The target was a GAF domain-containing protein from Streptomycetaceae.

Target sequence: MPVFGKPLAFSALGRTRKRPATGNTRGRNPSDGGKGNGVHDDLPDGSGAGRRLLAGTLVELADTLGDDGEPDAALRRLAGRCVRLTAVAAAGLLLADEHGDIRVIGASGEPARLLTAADGPGPECYRSGADVGVADLGRPLDPLPADFARRALAAGYVAVFAIPVRHRKEVLGALVLYRTTAGPLPAETAAVARALADAAAVGVLQRRTRRHHQRLAAQLQSALDTRVPVEQAKGVLAERWHVSVEEAFAHLRAHARAHRLRVADLAIGVITGRTHLPPPGP

Starting minibinder sequence: PSLLEFAEFLQEVMKALQDGDVSEETEREFLERLKREFKSKMPKEEYEEARRALKRIFRAARS

In silico complex, binder last:
Amino acid sequence: MPVFGKPLAFSALGRTRKRPATGNTRGRNPSDGGKGNGVHDDLPDGSGAGRRLLAGTLVELADTLGDDGEPDAALRRLAGRCVRLTAVAAAGLLLADEHGDIRVIGASGEPARLLTAADGPGPECYRSGADVGVADLGRPLDPLPADFARRALAAGYVAVFAIPVRHRKEVLGALVLYRTTAGPLPAETAAVARALADAAAVGVLQRRTRRHHQRLAAQLQSALDTRVPVEQAKGVLAERWHVSVEEAFAHLRAHARAHRLRVADLAIGVITGRTHLPPPGP
Amino acid sequence: PSLLEFAEFLQEVMKALQDGDVSEETEREFLERLKREFKSKMPKEEYEEARRALKRIFRAARS
């Protein structure tokens, strides 16, 4: 049971990154014509509200996986939470199943869902395991699938960024972000998106573990359900034949093998009186 | 502290959870780090909410 194989002390993990203060790299002018109804690219108010929303989102993911019969609920909401936490116009979450087939688990809206499902940055991010970013869909630096840029521009998106959902070397999916302003993804937005992608990975891994344990519990219960009749039959035969339980069991097994029966089925026949086993020979 | 700094801290927490490092010792180490790096840099209510969230994350991961 390697339940808690220890990674080395986490607090000793060195970090070499420089901490920028608040990013003031806003190259975006007002792109919203004064029409905003809760689907804005900007954070709700200040860094404090964003920090509380982020922490709350991560708790929701952890709590849902801990006791939930609805394994995908928090994952489905994650794309919408990403939009509220960051300066992006839309988001989609793409996850692979155990066979590698990818699906959009959730999206902030239908245009994002359709784009995230299409061949493009999301599936490429999943396949490569690396960030995929197009800072200006009107002038992409690298080739895109023929229809992706046109469809994204038609939906009002000018930039797209996909961040892998990953655990170590295994890529589990991609979180895809859509913006209405050209330019690179701001560092603060990227950091929030990576935290959410990492939380999604936790959710996928815990869902796999829960399914595995459920399968194991069902297999164990099945094994226990066949064990009781065998124990009872051993007792009945030991009493009937005046032999040890061990000797009774050996004979029971020998008879089952000789007649190509499951031991449990034979045992049930013995205890119900349907099957008469002759005593072992001298 | 900026949202960037907090997001980076939480990324480290998520990585620990992904690796199954969910012990009470690891939780204490993250709580001490939260106190050291963030307590004096944010309003008291906000710090206390972050502290409670971190505790809940580890409790849920252990259940």

All structures and binding effects described here were computed, and none was measured.

## Candidate 1: E5W

The starting design served as the first reference. E5W replaced a glutamate in binder helix 1 that had no consistent contact with the target. The predicted effect on binding was negative. The tryptophan found no lasting partner either, and the binder adopted a different pose. The contacts did not explain the decline, and E5 was retained.

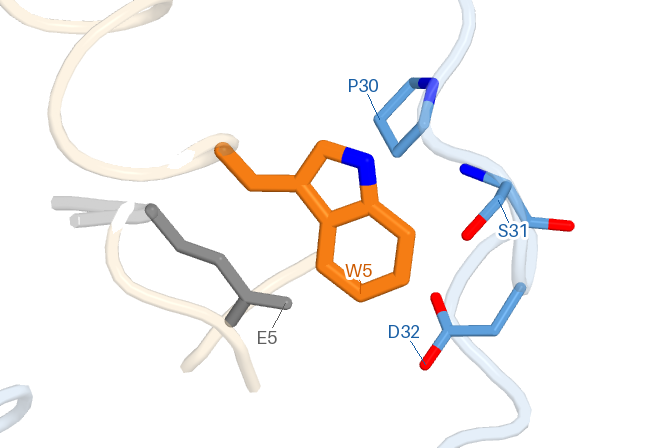
E5W is shown with target P30, S31 and D32, with the old side chain in gray, the new one in orange and target residues in blue. Throughout, dashed lines are the polar contacts of just the one model drawn; a bond that most other predictions lack is treated as absent in the text.

## Candidate 2: E49M

In binder helix 3, E49M replaced a glutamate that formed a salt bridge with target R52. The modeled complex suggested tighter binding than with the reference. The methionine lay against target A55 and V59, and the binder shifted, bringing its F6 against target L54 and T57 while losing contacts with target R51. A flexible nonpolar side chain probably gained more from this hydrophobic patch than the salt bridge had supplied. This candidate became the reference.

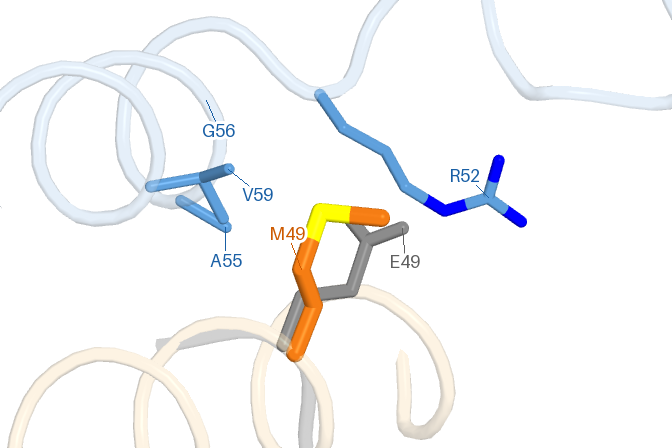
E49M is shown with target R52, A55, G56 and V59.

## Candidate 3: Q11R

Q11R replaced a glutamine in binder helix 1 that rested on target A195. The resulting binder was expected to bind less avidly than the reference. The arginine formed a salt bridge with target D198 but also approached the positive charge of target R194. Its greater size, perhaps compounded by repulsion, may have outweighed the new pairing. Q11 was kept.

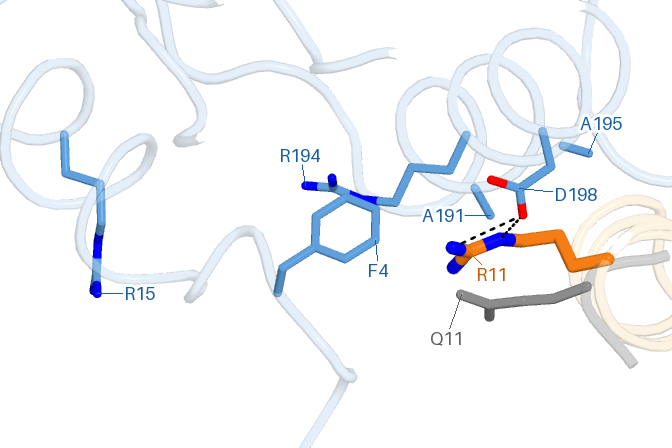
Q11R is shown with target A191, R194, A195 and D198.

## Candidate 4: R56K

R56K altered an arginine in binder helix 3 that touched target A62 and formed a salt bridge with target D63. Its computed effect on binding was strongly negative. The lysine only grazed A62, and the salt bridge disappeared. Positive charge alone seemed insufficient, possibly because arginine reaches farther and can offer a carboxylate paired hydrogen bonds. The reference was unchanged.

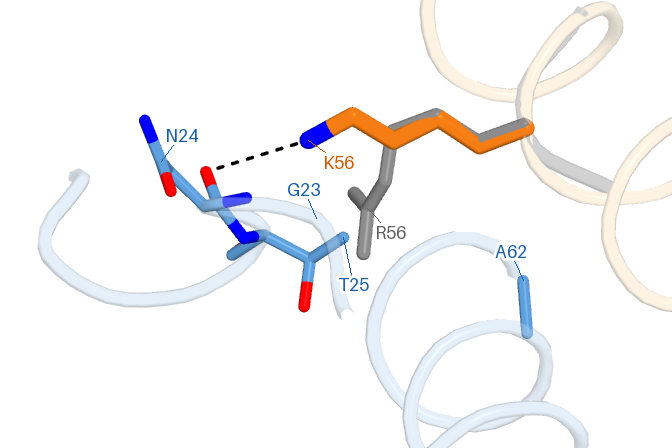
R56K is shown with target G23, N24, T25 and A62.

## Candidate 5: Q11R+R56K

Q11R+R56K combined the two preceding replacements, removing the glutamine beside target A195 and the arginine that engaged target A62 and D63. The model indicated looser binding than with the reference, though the loss was smaller than for R56K alone. Binder R11 again lay near both R194 and D198 of the target. In the shifted pose, binder K56 touched target V59 and did form the salt bridge with D63, which may have limited the damage. Neither replacement was adopted.

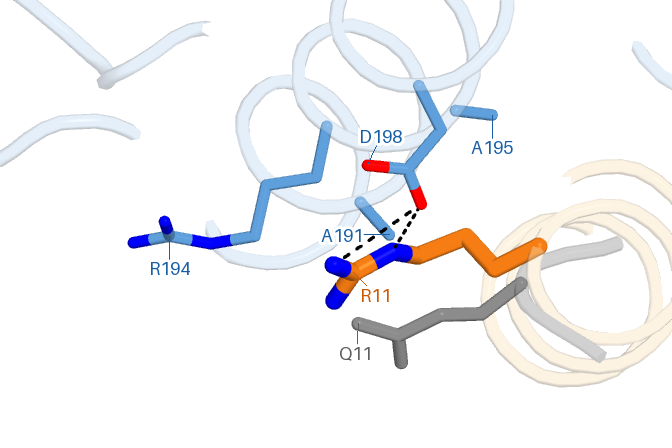
The Q11R replacement of this pair is shown with target A191, R194, A195 and D198.

## Candidate 6: L17S+I57N

L17S+I57N changed two binder helices. L17 in helix 1 had touched target V202, while I57 in helix 3 had sat among target L58, L61, A62 and L65. This binder was predicted to bind far less avidly than the reference. It could not be placed reliably on the target, so no new contacts could be assigned. The polar side chains probably removed important hydrophobic packing, although their separate effects were unresolved. Both were discarded.

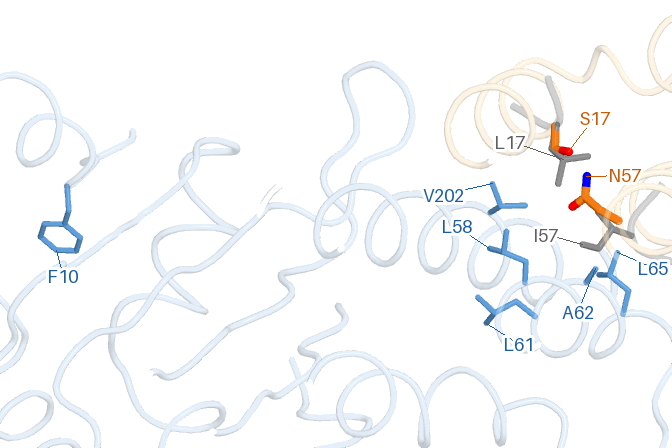
L17S+I57N is shown with target L58, L61, A62, L65 and V202.

## Candidate 7: L10F+Q18L

L10F+Q18L replaced two residues of binder helix 1, a leucine touching target A195 and a glutamine touching target H167 and V202. The predicted effect of the pair on binding was positive. Binder F10 met target L58. Binder L18 kept the glutamine's partners, added target D198 and A201, and made a backbone hydrogen bond with H167. Fuller nonpolar packing was a plausible cause, but neither replacement could be credited alone. Both entered the reference alongside E49M.

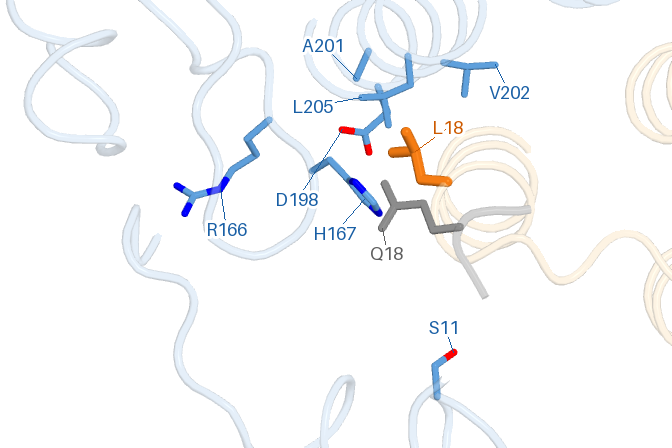
Q18L is shown with target H167, D198, A201 and V202.

## Candidate 8: L4E

Near the start of binder helix 1, L4E replaced a leucine that contacted target A187 and E188 and shared a backbone hydrogen bond with the latter. The modeled complex pointed to tighter binding than with the reference. The glutamate lost that bond but kept both neighbors and reached target A191, while binder L3 gained contact with target G50. No salt bridge appeared, so the benefit may have come from the adjusted seating of the helix. L4E was carried forward.

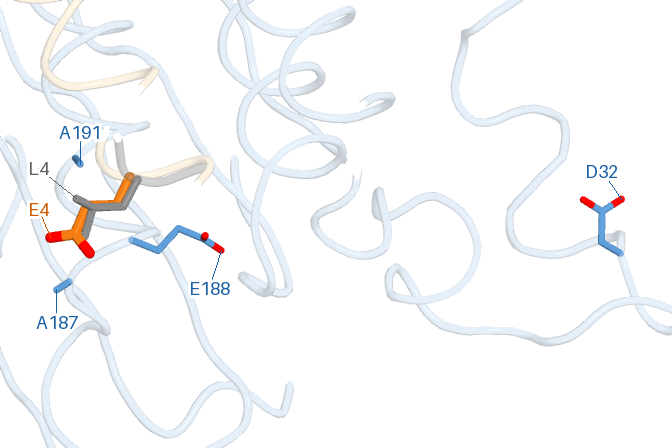
L4E is shown with target A187, E188 and A191.

## Candidate 9: L18E

L18E replaced the helix 1 leucine that lay against target H167, D198, A201 and V202. The binder carrying it was expected to bind much less avidly than the reference. The glutamate lost this packing and the backbone hydrogen bond, and it placed a negative charge near D198. Binder L17 also parted from target V202. The site appeared to favor nonpolar contact, with repulsion probably adding to the penalty. L18 was retained.

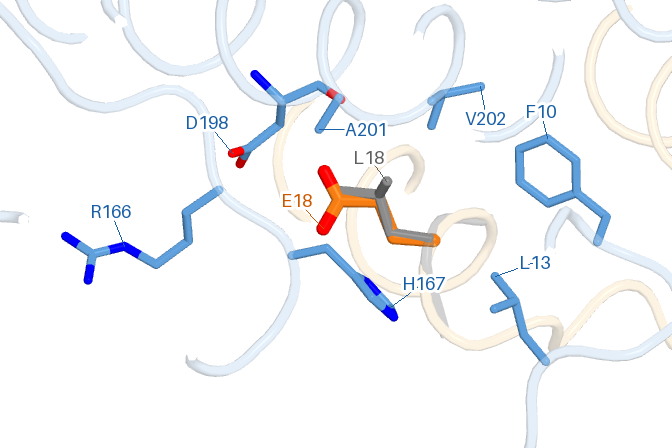
L18E is shown with target H167, D198, A201 and V202.

## Candidate 10: L18F+R56H

L18F+R56H changed the same leucine together with the helix 3 arginine, which by then touched target V59 and paired with target D63. The computed effect on binding was strongly negative. Binder F18 kept the leucine's neighbors without the backbone hydrogen bond to target H167. Binder H56 still touched V59 but made a hydrogen bond to D63 in place of the salt bridge. Aromatic bulk, the lost charge pairing or both could have been responsible, and the pair was dropped.

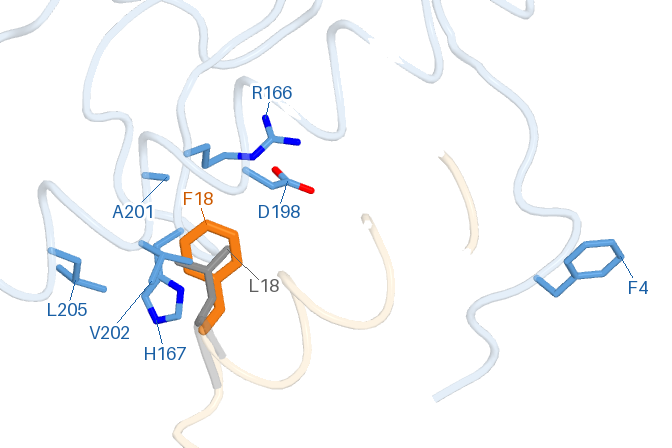
L18F is shown with target H167, D198, A201, V202 and L205.

## Candidate 11: L3V+E8L

L3V+E8L affected binder helix 1, where L3 contacted target G50, R51, E188 and V192, and E8 only brushed target A191. The model suggested much looser binding than with the reference. Binder L8 settled against A191, but binder V3 no longer reached R51 or V192. Valine is shorter than leucine and less suited to helices, which offered one explanation, although neither replacement was tested alone. The reference stood.

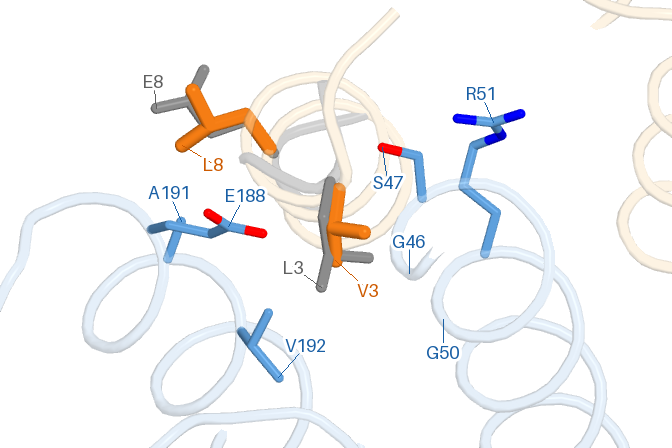
L3V+E8L is shown with target G50, R51, E188, A191 and V192.

## Candidate 12: Q11R+A61V

Q11R+A61V replaced the helix 1 glutamine, which now touched target R194 and A195 and hydrogen-bonded to target D198, and a helix 3 alanine in marginal contact with target L65. This binder was predicted to bind less avidly than the reference. Binder R11 again paired with D198 close to the like charge of R194. Binder V61 met target Q206, while binder L17 lost target V202. The result was consistent with arginine fitting poorly at position 11, though the contribution of A61V was unknown. Neither was kept.

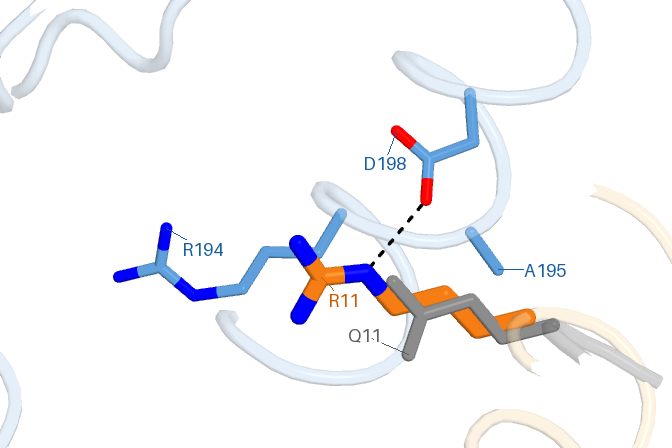
Q11R is shown with target R194, A195 and D198.

## Candidate 13: Q11W

Q11W placed tryptophan where the same glutamine met target R194, A195 and D198. Its predicted effect on binding was strongly negative. The tryptophan preserved those contacts, including a hydrogen bond to D198, but the binder moved. Its E4 left target A191, and its D19 lost a salt bridge with target R168. As with arginine, a larger side chain seemed to be accommodated at the expense of contacts elsewhere. Q11 remained.

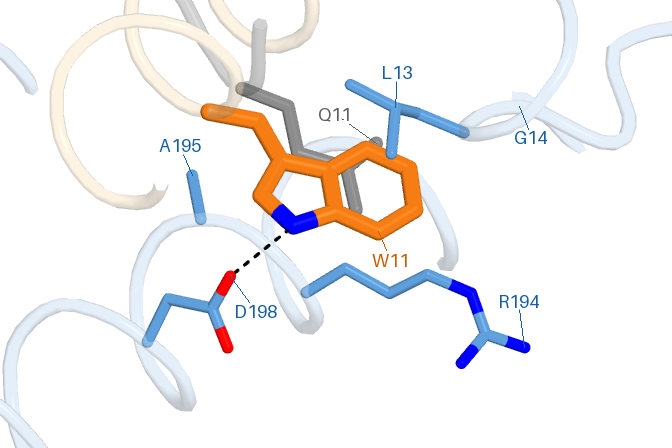
Q11W is shown with target L13, G14, R194, A195 and D198.

## Candidate 14: E46Q+R62E

E46Q+R62E altered binder helix 3, where E46 touched target G48 and formed a salt bridge with target R51, and R62 had no persistent target partner. The modeled complex indicated far looser binding than with the reference. Binder Q46 only skimmed G48 and R51, binder E62 found no partner, and binder A60 separated from target A62. Loss of the salt bridge was a likely contributor, but an effect of the charge reversal could not be excluded. Both replacements were set aside.

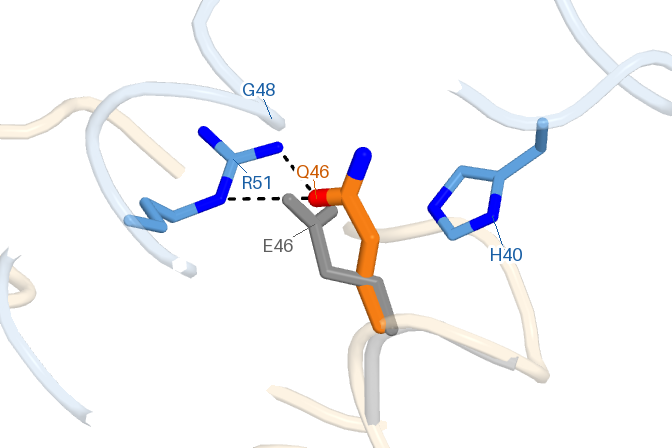
E46Q is shown with target H40, G48 and R51.

## The resulting design and the target's preferences

The best design was candidate 8, which carried L4E+L10F+Q18L+E49M. It was predicted to bind far better than the starting design, and its interface was modeled with confidence.

Final sequence: PSLEEFAEFFQEVMKALLDGDVSEETEREFLERLKREFKSKMPKEEYEMARRALKRIFRAARS

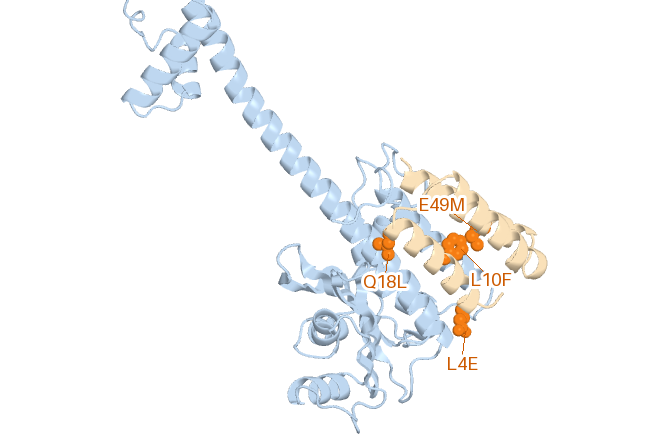
The whole final complex is shown with the target in pale blue, the binder in pale orange and the side chains that differ from the start as orange spheres.

The predictions favored a nonpolar face spread across binder helices 1 and 3. In helix 1, L3 reached target R51 and V192, F10 covered target L58, M14 lay on target D198 and A199, and L17 and L18 met target V202. In helix 3, M49 rested on target R52 and A55, and I57 on target L58, V59 and A62. Single replacements supported methionine over glutamate at binder position 49 and leucine over glutamate at position 18. The evidence for positions 3, 10, 17 and 57 came only from pairs, and M14 was never varied.

Around this face, the models favored particular polar residues on the binder: arginine at 56 for target D63, glutamine at 11 for target D198, and glutamate over leucine at 4. Acidic residues at binder positions 19 and 46 paired with target R168 and R51, respectively.

The predictions argued against larger side chains at binder position 11, negative charge at 18, lysine at 56 and tryptophan at the noncontacting position 5. With less certainty, because the replacements came in pairs, they also disfavored shortening L3, making 17 and 57 polar, placing an aromatic ring at 18 or histidine at 56, and neutralizing E46.